User: What is the target, and where does the binder sit on it?

Expert: The target is ATP synthase subunit F from unclassified Eubacteriales, possibly just one domain of it. A nanobody sits on a mostly helical face that mixes charged and hydrophobic side chains. Every structure and outcome here is a computed prediction, and none comes from an experiment.

User: The target sequence is: MKSYLLCQKEATLLCMRLAGISGSIVSTPEETINMIEKLMTQNDVGIIMISENLTIQNRQYIMEKKLSQNKKLFIQIPEPEGVIHKDYITQQIGNSIGLKL

The starting nanobody is: QVQLQESGGGLVQAGGSLRLSCAASGTTVRINFMGWYRQAPGKERELVASILIGGYTNYADSVKGRFTISRDNAKNTVYLQMNSLKPEDTAVYYCAVSKPRIDTPRWTPDYWGQGTQVTVSS

This is the structural model for those sequences.
Amino acid sequence: MKSYLLCQKEATLLCMRLAGISGSIVSTPEETINMIEKLMTQNDVGIIMISENLTIQNRQYIMEKKLSQNKKLFIQIPEPEGVIHKDYITQQIGNSIGLKL
Amino acid sequence: QVQLQESGGGLVQAGGSLRLSCAASGTTVRINFMGWYRQAPGKERELVASILIGGYTNYADSVKGRFTISRDNAKNTVYLQMNSLKPEDTAVYYCAVSKPRIDTPRWTPDYWGQGTQVTVSS
Repeated sequence: MKSYLLCQKEATLLCMRLAGISGSIVSTPEETINMIEKLMTQNDVGIIMISENLTIQNRQYIMEKKLSQNKKLFIQIPEPEGVIHKDYITQQIGNSIGLKL
Repeated sequence: QVQLQESGGGLVQAGGSLRLSCAASGTTVRINFMGWYRQAPGKERELVASILIGGYTNYADSVKGRFTISRDNAKNTVYLQMNSLKPEDTAVYYCAVSKPRIDTPRWTPDYWGQGTQVTVSS
């Protein structure tokens, strides 16, 4: 099970890549939707990480995707701070499936 | 290998309708991006409509409300229903397919059809 990051800032992308997480910069709501649609076809991707601003811009689309399937976990990340810690991701996975990690 | 064959083009009066078909072979329309592009004389090829893997559709502003993209997975075919046609819609219409590549946020067509001419008279 892999994670994939969609974000707006190169600093966020670089930090997450150093932590072993692949990702892409997306600039528009259309680009965000395009990438989510592609990631839905990637069986080895189980976690889609999306920066907070991108989630807000595509709220209804992302909510629909969350409700229409249970195989991929959507995790919202803060991007104004720029850095996502590995413990945050583990905590969000636990909260989403109802398990303490 | 992958072949896209457009049909349904022709000459039509303004206000009329046409339905374009794109029959695919060597690929599956259900699991790929499918798009309709057009190219008018002297202009660059432009995206008109697309249907994404999950069924999400997109349209150029110039055709919204008039054109509808759809697909029939059993026939491996994509359609473009064009209503309320205008002379400005005159172009060669191309079907395109793109595989889902995550190294870009854009859909970059991998294969194109030969095109079908649509001519809208005044």

Numbering along each chain sequentially, with no antibody scheme, which residues meet?

Expert: The site centres on the target's helical stretch from E30 to T41, with Y4, Q42 and Y61 nearby. The nanobody's CDR2 loop lies against target I33, E37, T41 and Y61, while CDR3 covers Y4, E31, N34, M35, K38 and Q42.

User: What does R101T, in the binder's CDR3, do?

Expert: It is expected to reduce affinity, so the starting design stays. Both arginine and threonine hydrogen-bond to target K38 through their backbone, and that unchanged contact doesn't explain the drop.

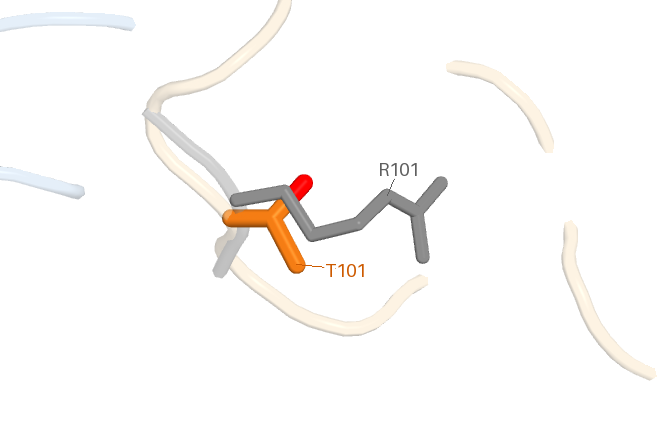
R101T in close-up, with no target residue near enough to draw; close-ups show old side chains in gray, new ones in orange and target residues in blue. Each close-up shows one of several predicted models, with close polar atoms joined by dashes; the discussion ignores those that don't recur across predictions.

User: And P105S, further along that loop?

Expert: This variant scores far below the start. Binder P105 rests against target E31 and M35, and its backbone hydrogen-bonds to N34. With serine, no reliable binding arrangement emerges. Proline's ring probably supplies both a nonpolar surface and a fixed bend in the loop.

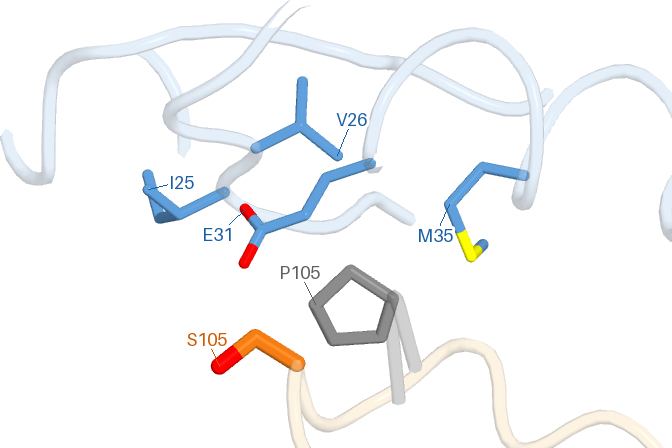
P105S overlaid on the earlier design's pose, with target I25, V26, E31 and M35.

User: How does P100L, also in CDR3, fare?

Expert: It is a much poorer predicted binder. The proline lies against target K38 and T41, whereas the leucine variant cannot be placed with confidence. Leucine is hydrophobic too, so compactness or backbone restraint may be what counts.

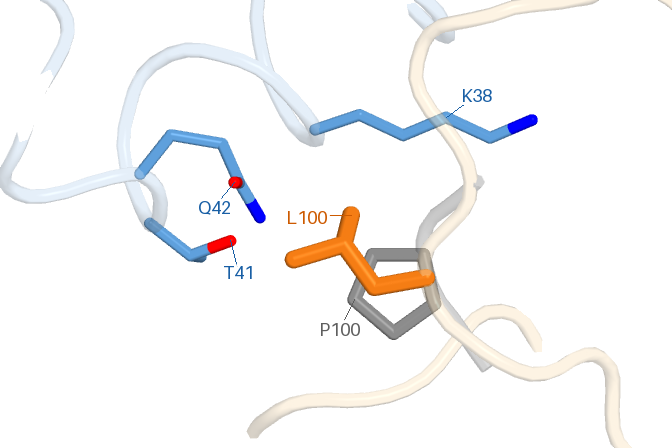
P100L with target K38, T41 and Q42.

User: What about G55R in CDR2?

Expert: Predicted affinity falls, and the start remains the best design so far. Binder G55 only grazes target E37, and arginine leaves the docking uncertain. The loop may need glycine's freedom to turn.

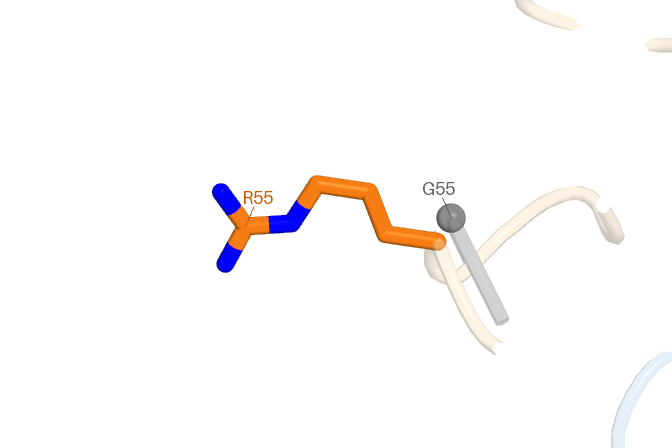
G55R, with no target residue near enough to draw.

User: What happens with I53T in the same loop?

Expert: It is expected to enhance affinity and becomes the best design so far. Isoleucine simply leans on target T41. Threonine keeps that contact and adds a hydrogen bond to the backbone of target E37, so its hydroxyl plausibly helps. Elsewhere, binder I102 gains contact with target L39, while binder R106 loses its salt bridge to E31.

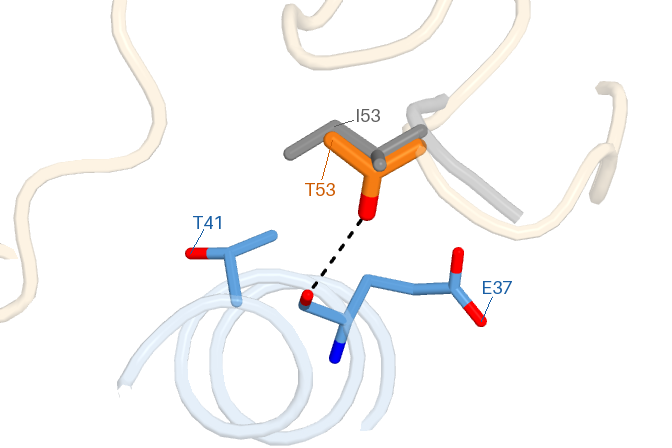
I53T with target E37 and T41.

User: With T53 in place, what does S98E in CDR3 do?

Expert: It scores far below the best design so far. Serine has no consistent target contact, and glutamate merely brushes K38 despite their opposite charges. Binder W107 gains contacts with target N34 and K38, but binder F33 loses its hold on N34, E37 and K38. That looks like a costly rearrangement.

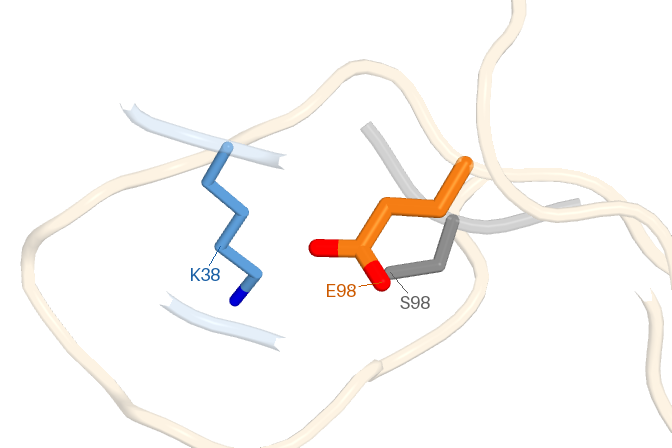
S98E with target K38.

User: And F33L, in the binder's CDR1?

Expert: A large loss of affinity is predicted. The phenylalanine lies across target N34, E37 and K38, and leucine yields no dependable model of the complex. A broad, flat ring probably covers the carbon portions of these polar side chains better than a smaller, branched group.

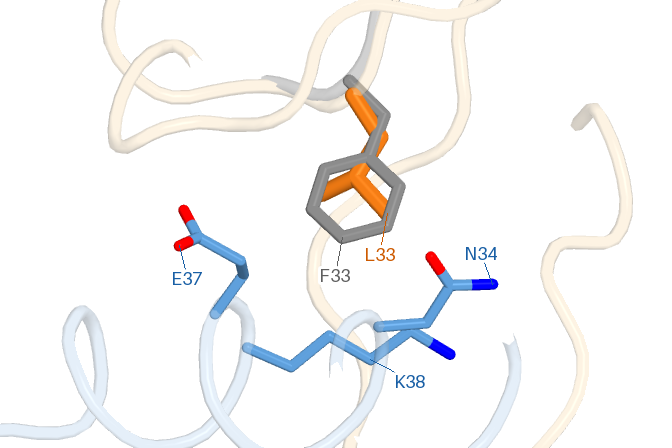
F33L with target N34, E37 and K38.

User: What if S98E, R101T and T104S come together in CDR3?

Expert: The combination is a much poorer predicted binder. Binder R101 and T104 both make backbone hydrogen bonds to target K38 beforehand, and afterwards the nanobody has no clear placement. S98E is damaging alone and could account for this, but the variant doesn't separate the mutations.

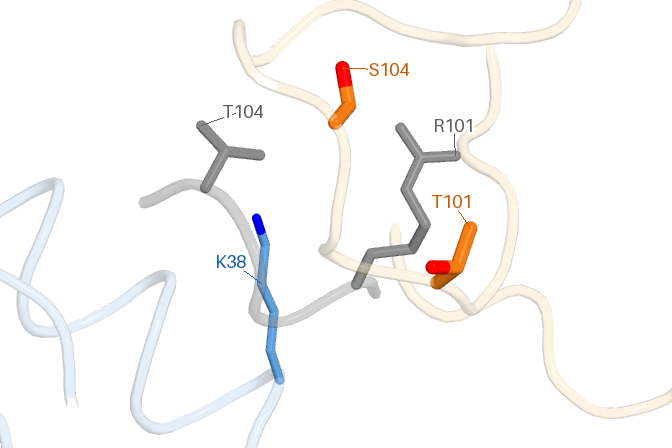
T104S and R101T overlaid on the earlier design's pose, with target K38.

User: How about T53V in CDR2 with R101D and R106G in CDR3?

Expert: This variant scores below the best design so far. Valine still touches target T41 and bonds to E37 through its own backbone, but lacks threonine's hydroxyl. Binder positions 101 and 106 keep their backbone bonds to K38, while binder P105 loses contact with M35. No single mutation can be blamed.

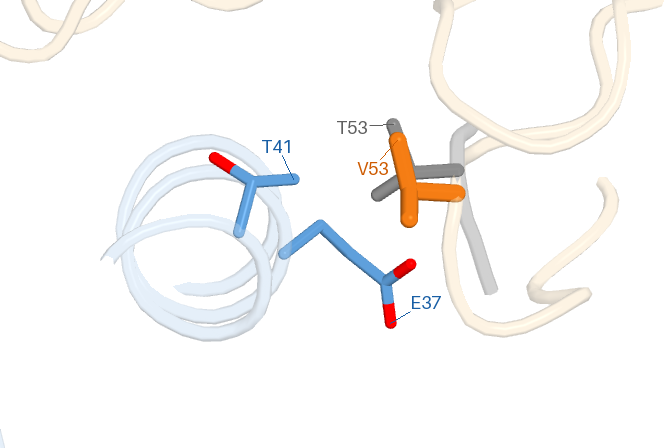
T53V with target E37 and T41.

User: What does P105K do in CDR3?

Expert: It is expected to reduce affinity sharply. Proline's contacts with target E31, N34 and M35 give way to an uncertain complex, even though lysine could in principle pair with E31. As with serine, losing the rigid ring is a likely cause.

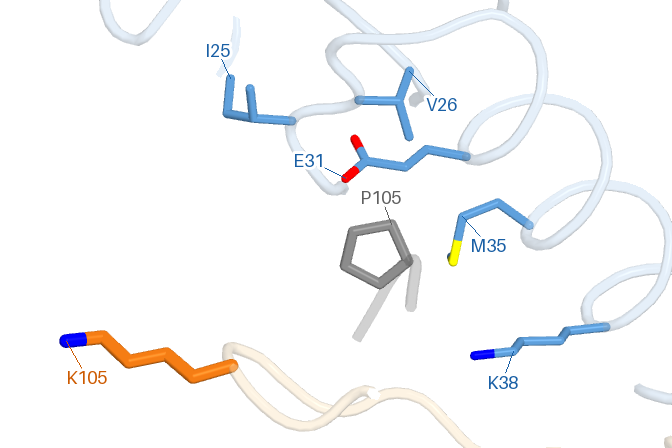
P105K overlaid on the earlier design's pose, with target I25, V26, E31, M35 and K38.

User: And R30S in CDR1 with R101T and W107F in CDR3?

Expert: This is a better predicted binder, and all three mutations are carried forward with T53. Binder position 30 has no lasting target contact either way, 101 keeps its backbone bond to K38, and 107 still just skims N34. The contacts don't explain the gain. R101T alone scores below the start, so its partners or the changed background may matter.

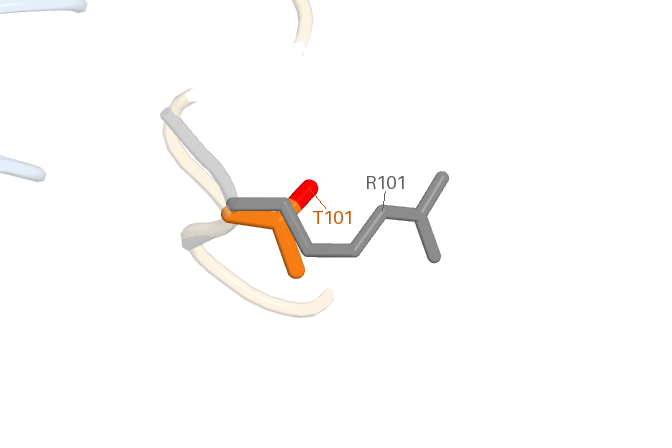
R101T, with no target residue near enough to draw.

User: On that design, how does I102R in CDR3 fare?

Expert: It scores far below the best design so far. Isoleucine nestles among target Y4, M35, K38, L39 and Q42, and the arginine variant finds no convincing fit. A long, positive side chain probably suits neither this largely hydrophobic patch nor the neighbouring K38.

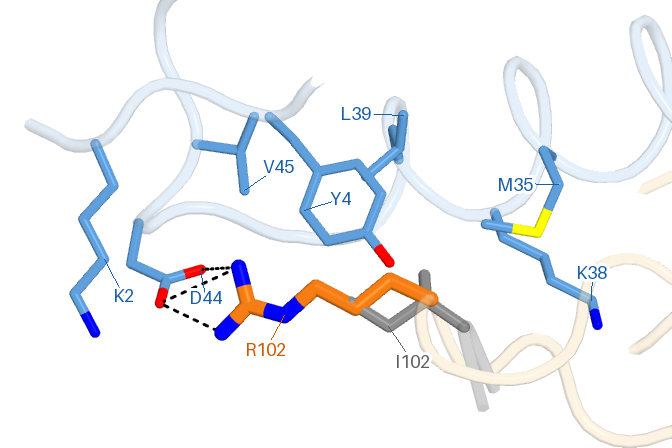
I102R with target K2, Y4, M35, K38, L39, D44 and V45.

User: What about N58R in CDR2?

Expert: Predicted affinity drops steeply. Asparagine makes only glancing contact with target E30, and with arginine the binding mode is unresolved. The extra bulk may outweigh any attraction to the glutamate.

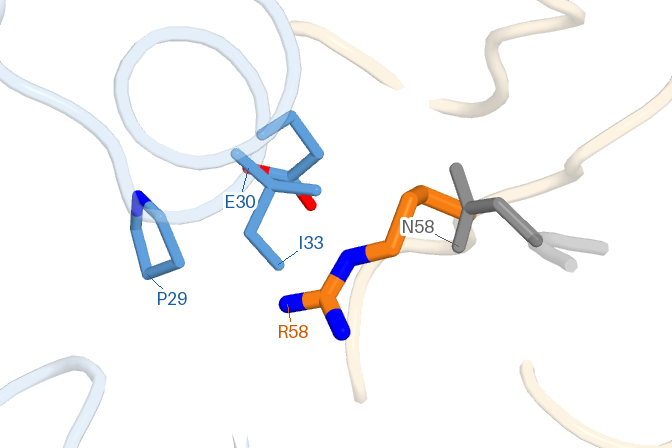
N58R with target P29, E30 and I33.

User: What does T53I, restoring the original CDR2 residue, do?

Expert: It makes a much poorer predicted binder. Threonine's hydrogen bond to the backbone of target E37 disappears, and isoleucine hardly reaches E37 or T41. This comparison isolates the position again and supports the inference that a small side chain with a hydroxyl fits here.

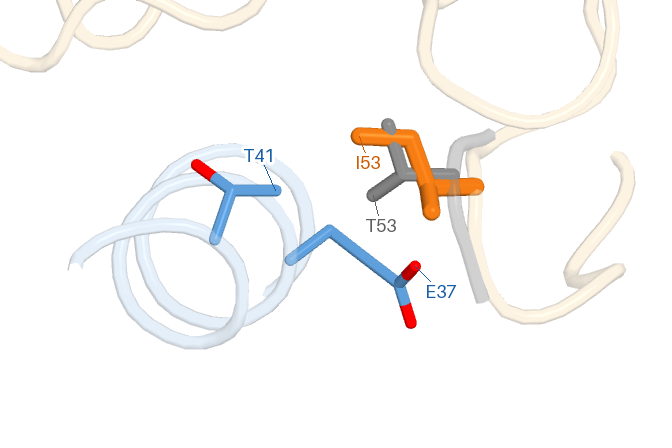
T53I with target E37 and T41.

User: And T104S by itself in CDR3?

Expert: Expected affinity is essentially unchanged, and threonine is kept. Serine makes the same backbone hydrogen bond to target K38, so threonine's methyl group seems to add little.

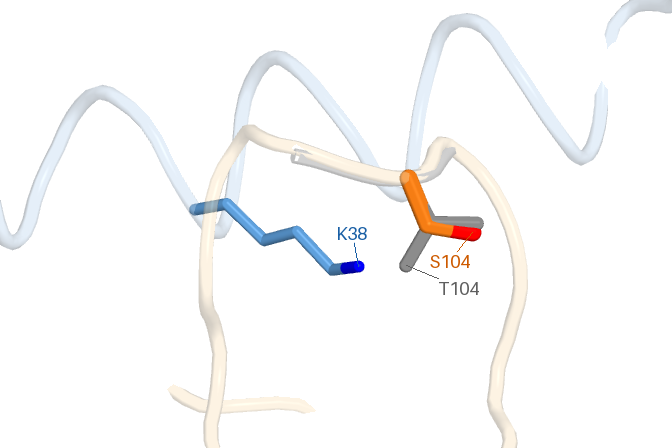
T104S with target K38.

User: How do G54L in CDR2 and P100S and P105L in CDR3 fare together?

Expert: They score far below the best design so far. Binder G54 bonds to target E37 through its backbone, P100 rests on K38, and P105 meets E31, N34 and M35. The variant has no trustworthy placement. All three original residues influence backbone shape, so the loops may be distorted, though each mutation's share is unknown.

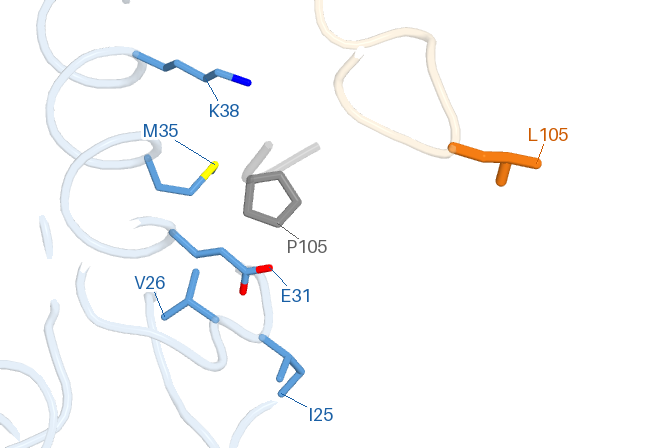
P105L overlaid on the earlier design's pose, with target I25, V26, E31, M35 and K38.

User: What happens with F107Y in CDR3?

Expert: It is expected to reduce affinity greatly and is not kept. Phenylalanine touches target N34 only lightly, yet adding a hydroxyl leaves the complex poorly defined. So slight a contact doesn't explain this, and size alone is an unlikely reason, since earlier designs accommodate tryptophan.

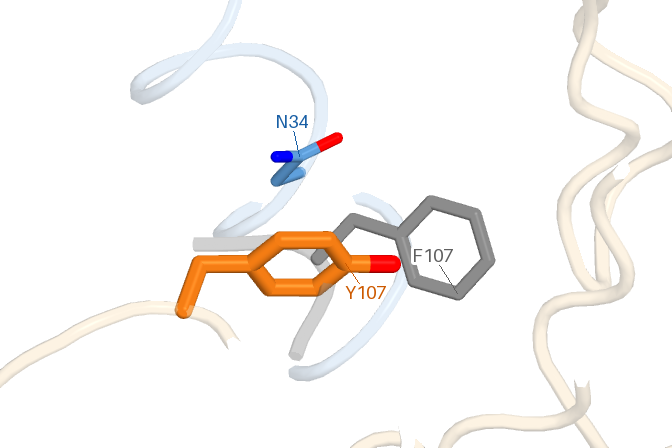
F107Y with target N34.

User: Which design is best overall?

Expert: The one carrying R30S, I53T, R101T and W107F. It scores far above the start, with moderate confidence in its predicted interface.

Its sequence is: QVQLQESGGGLVQAGGSLRLSCAASGTTVSINFMGWYRQAPGKERELVASILTGGYTNYADSVKGRFTISRDNAKNTVYLQMNSLKPEDTAVYYCAVSKPTIDTPRFTPDYWGQGTQVTVSS

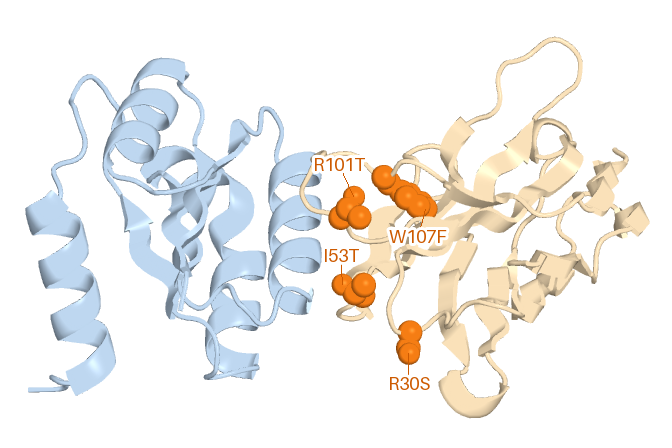
The whole final complex, with the target in pale blue, the binder in pale orange and side chains that differ from the start as orange spheres.

User: What does this target want from a binder?

Expert: The predictions favor close coverage of the target helix around N34, E37 and K38. On the binder, that means an aromatic ring at 33, a small hydroxyl-bearing residue at 53 to reach E37's backbone, and a hydrophobic residue at 102 against Y4, M35 and L39. Binder L52 and Y56 add packing, on E37 and on I33 and Y61 respectively, though neither is varied here.

They also favor prolines at 100 and 105 and glycines at 54 and 55, probably for loop shape, although G54 is only changed in combination. Backbone hydrogen bonds from binder 101, 104 and 106 engage target K38 and survive several side-chain changes, with serine or threonine about equal at 104. Binder S30, T101 and F107 are supported only as a set.

The changes to avoid are replacing either proline, swapping F33 for leucine, and putting isoleucine at 53 or tyrosine at 107. Long charged side chains at 55, 58, 98, 102 and 105 all lower predicted affinity, even where an opposite charge on the target lies close by.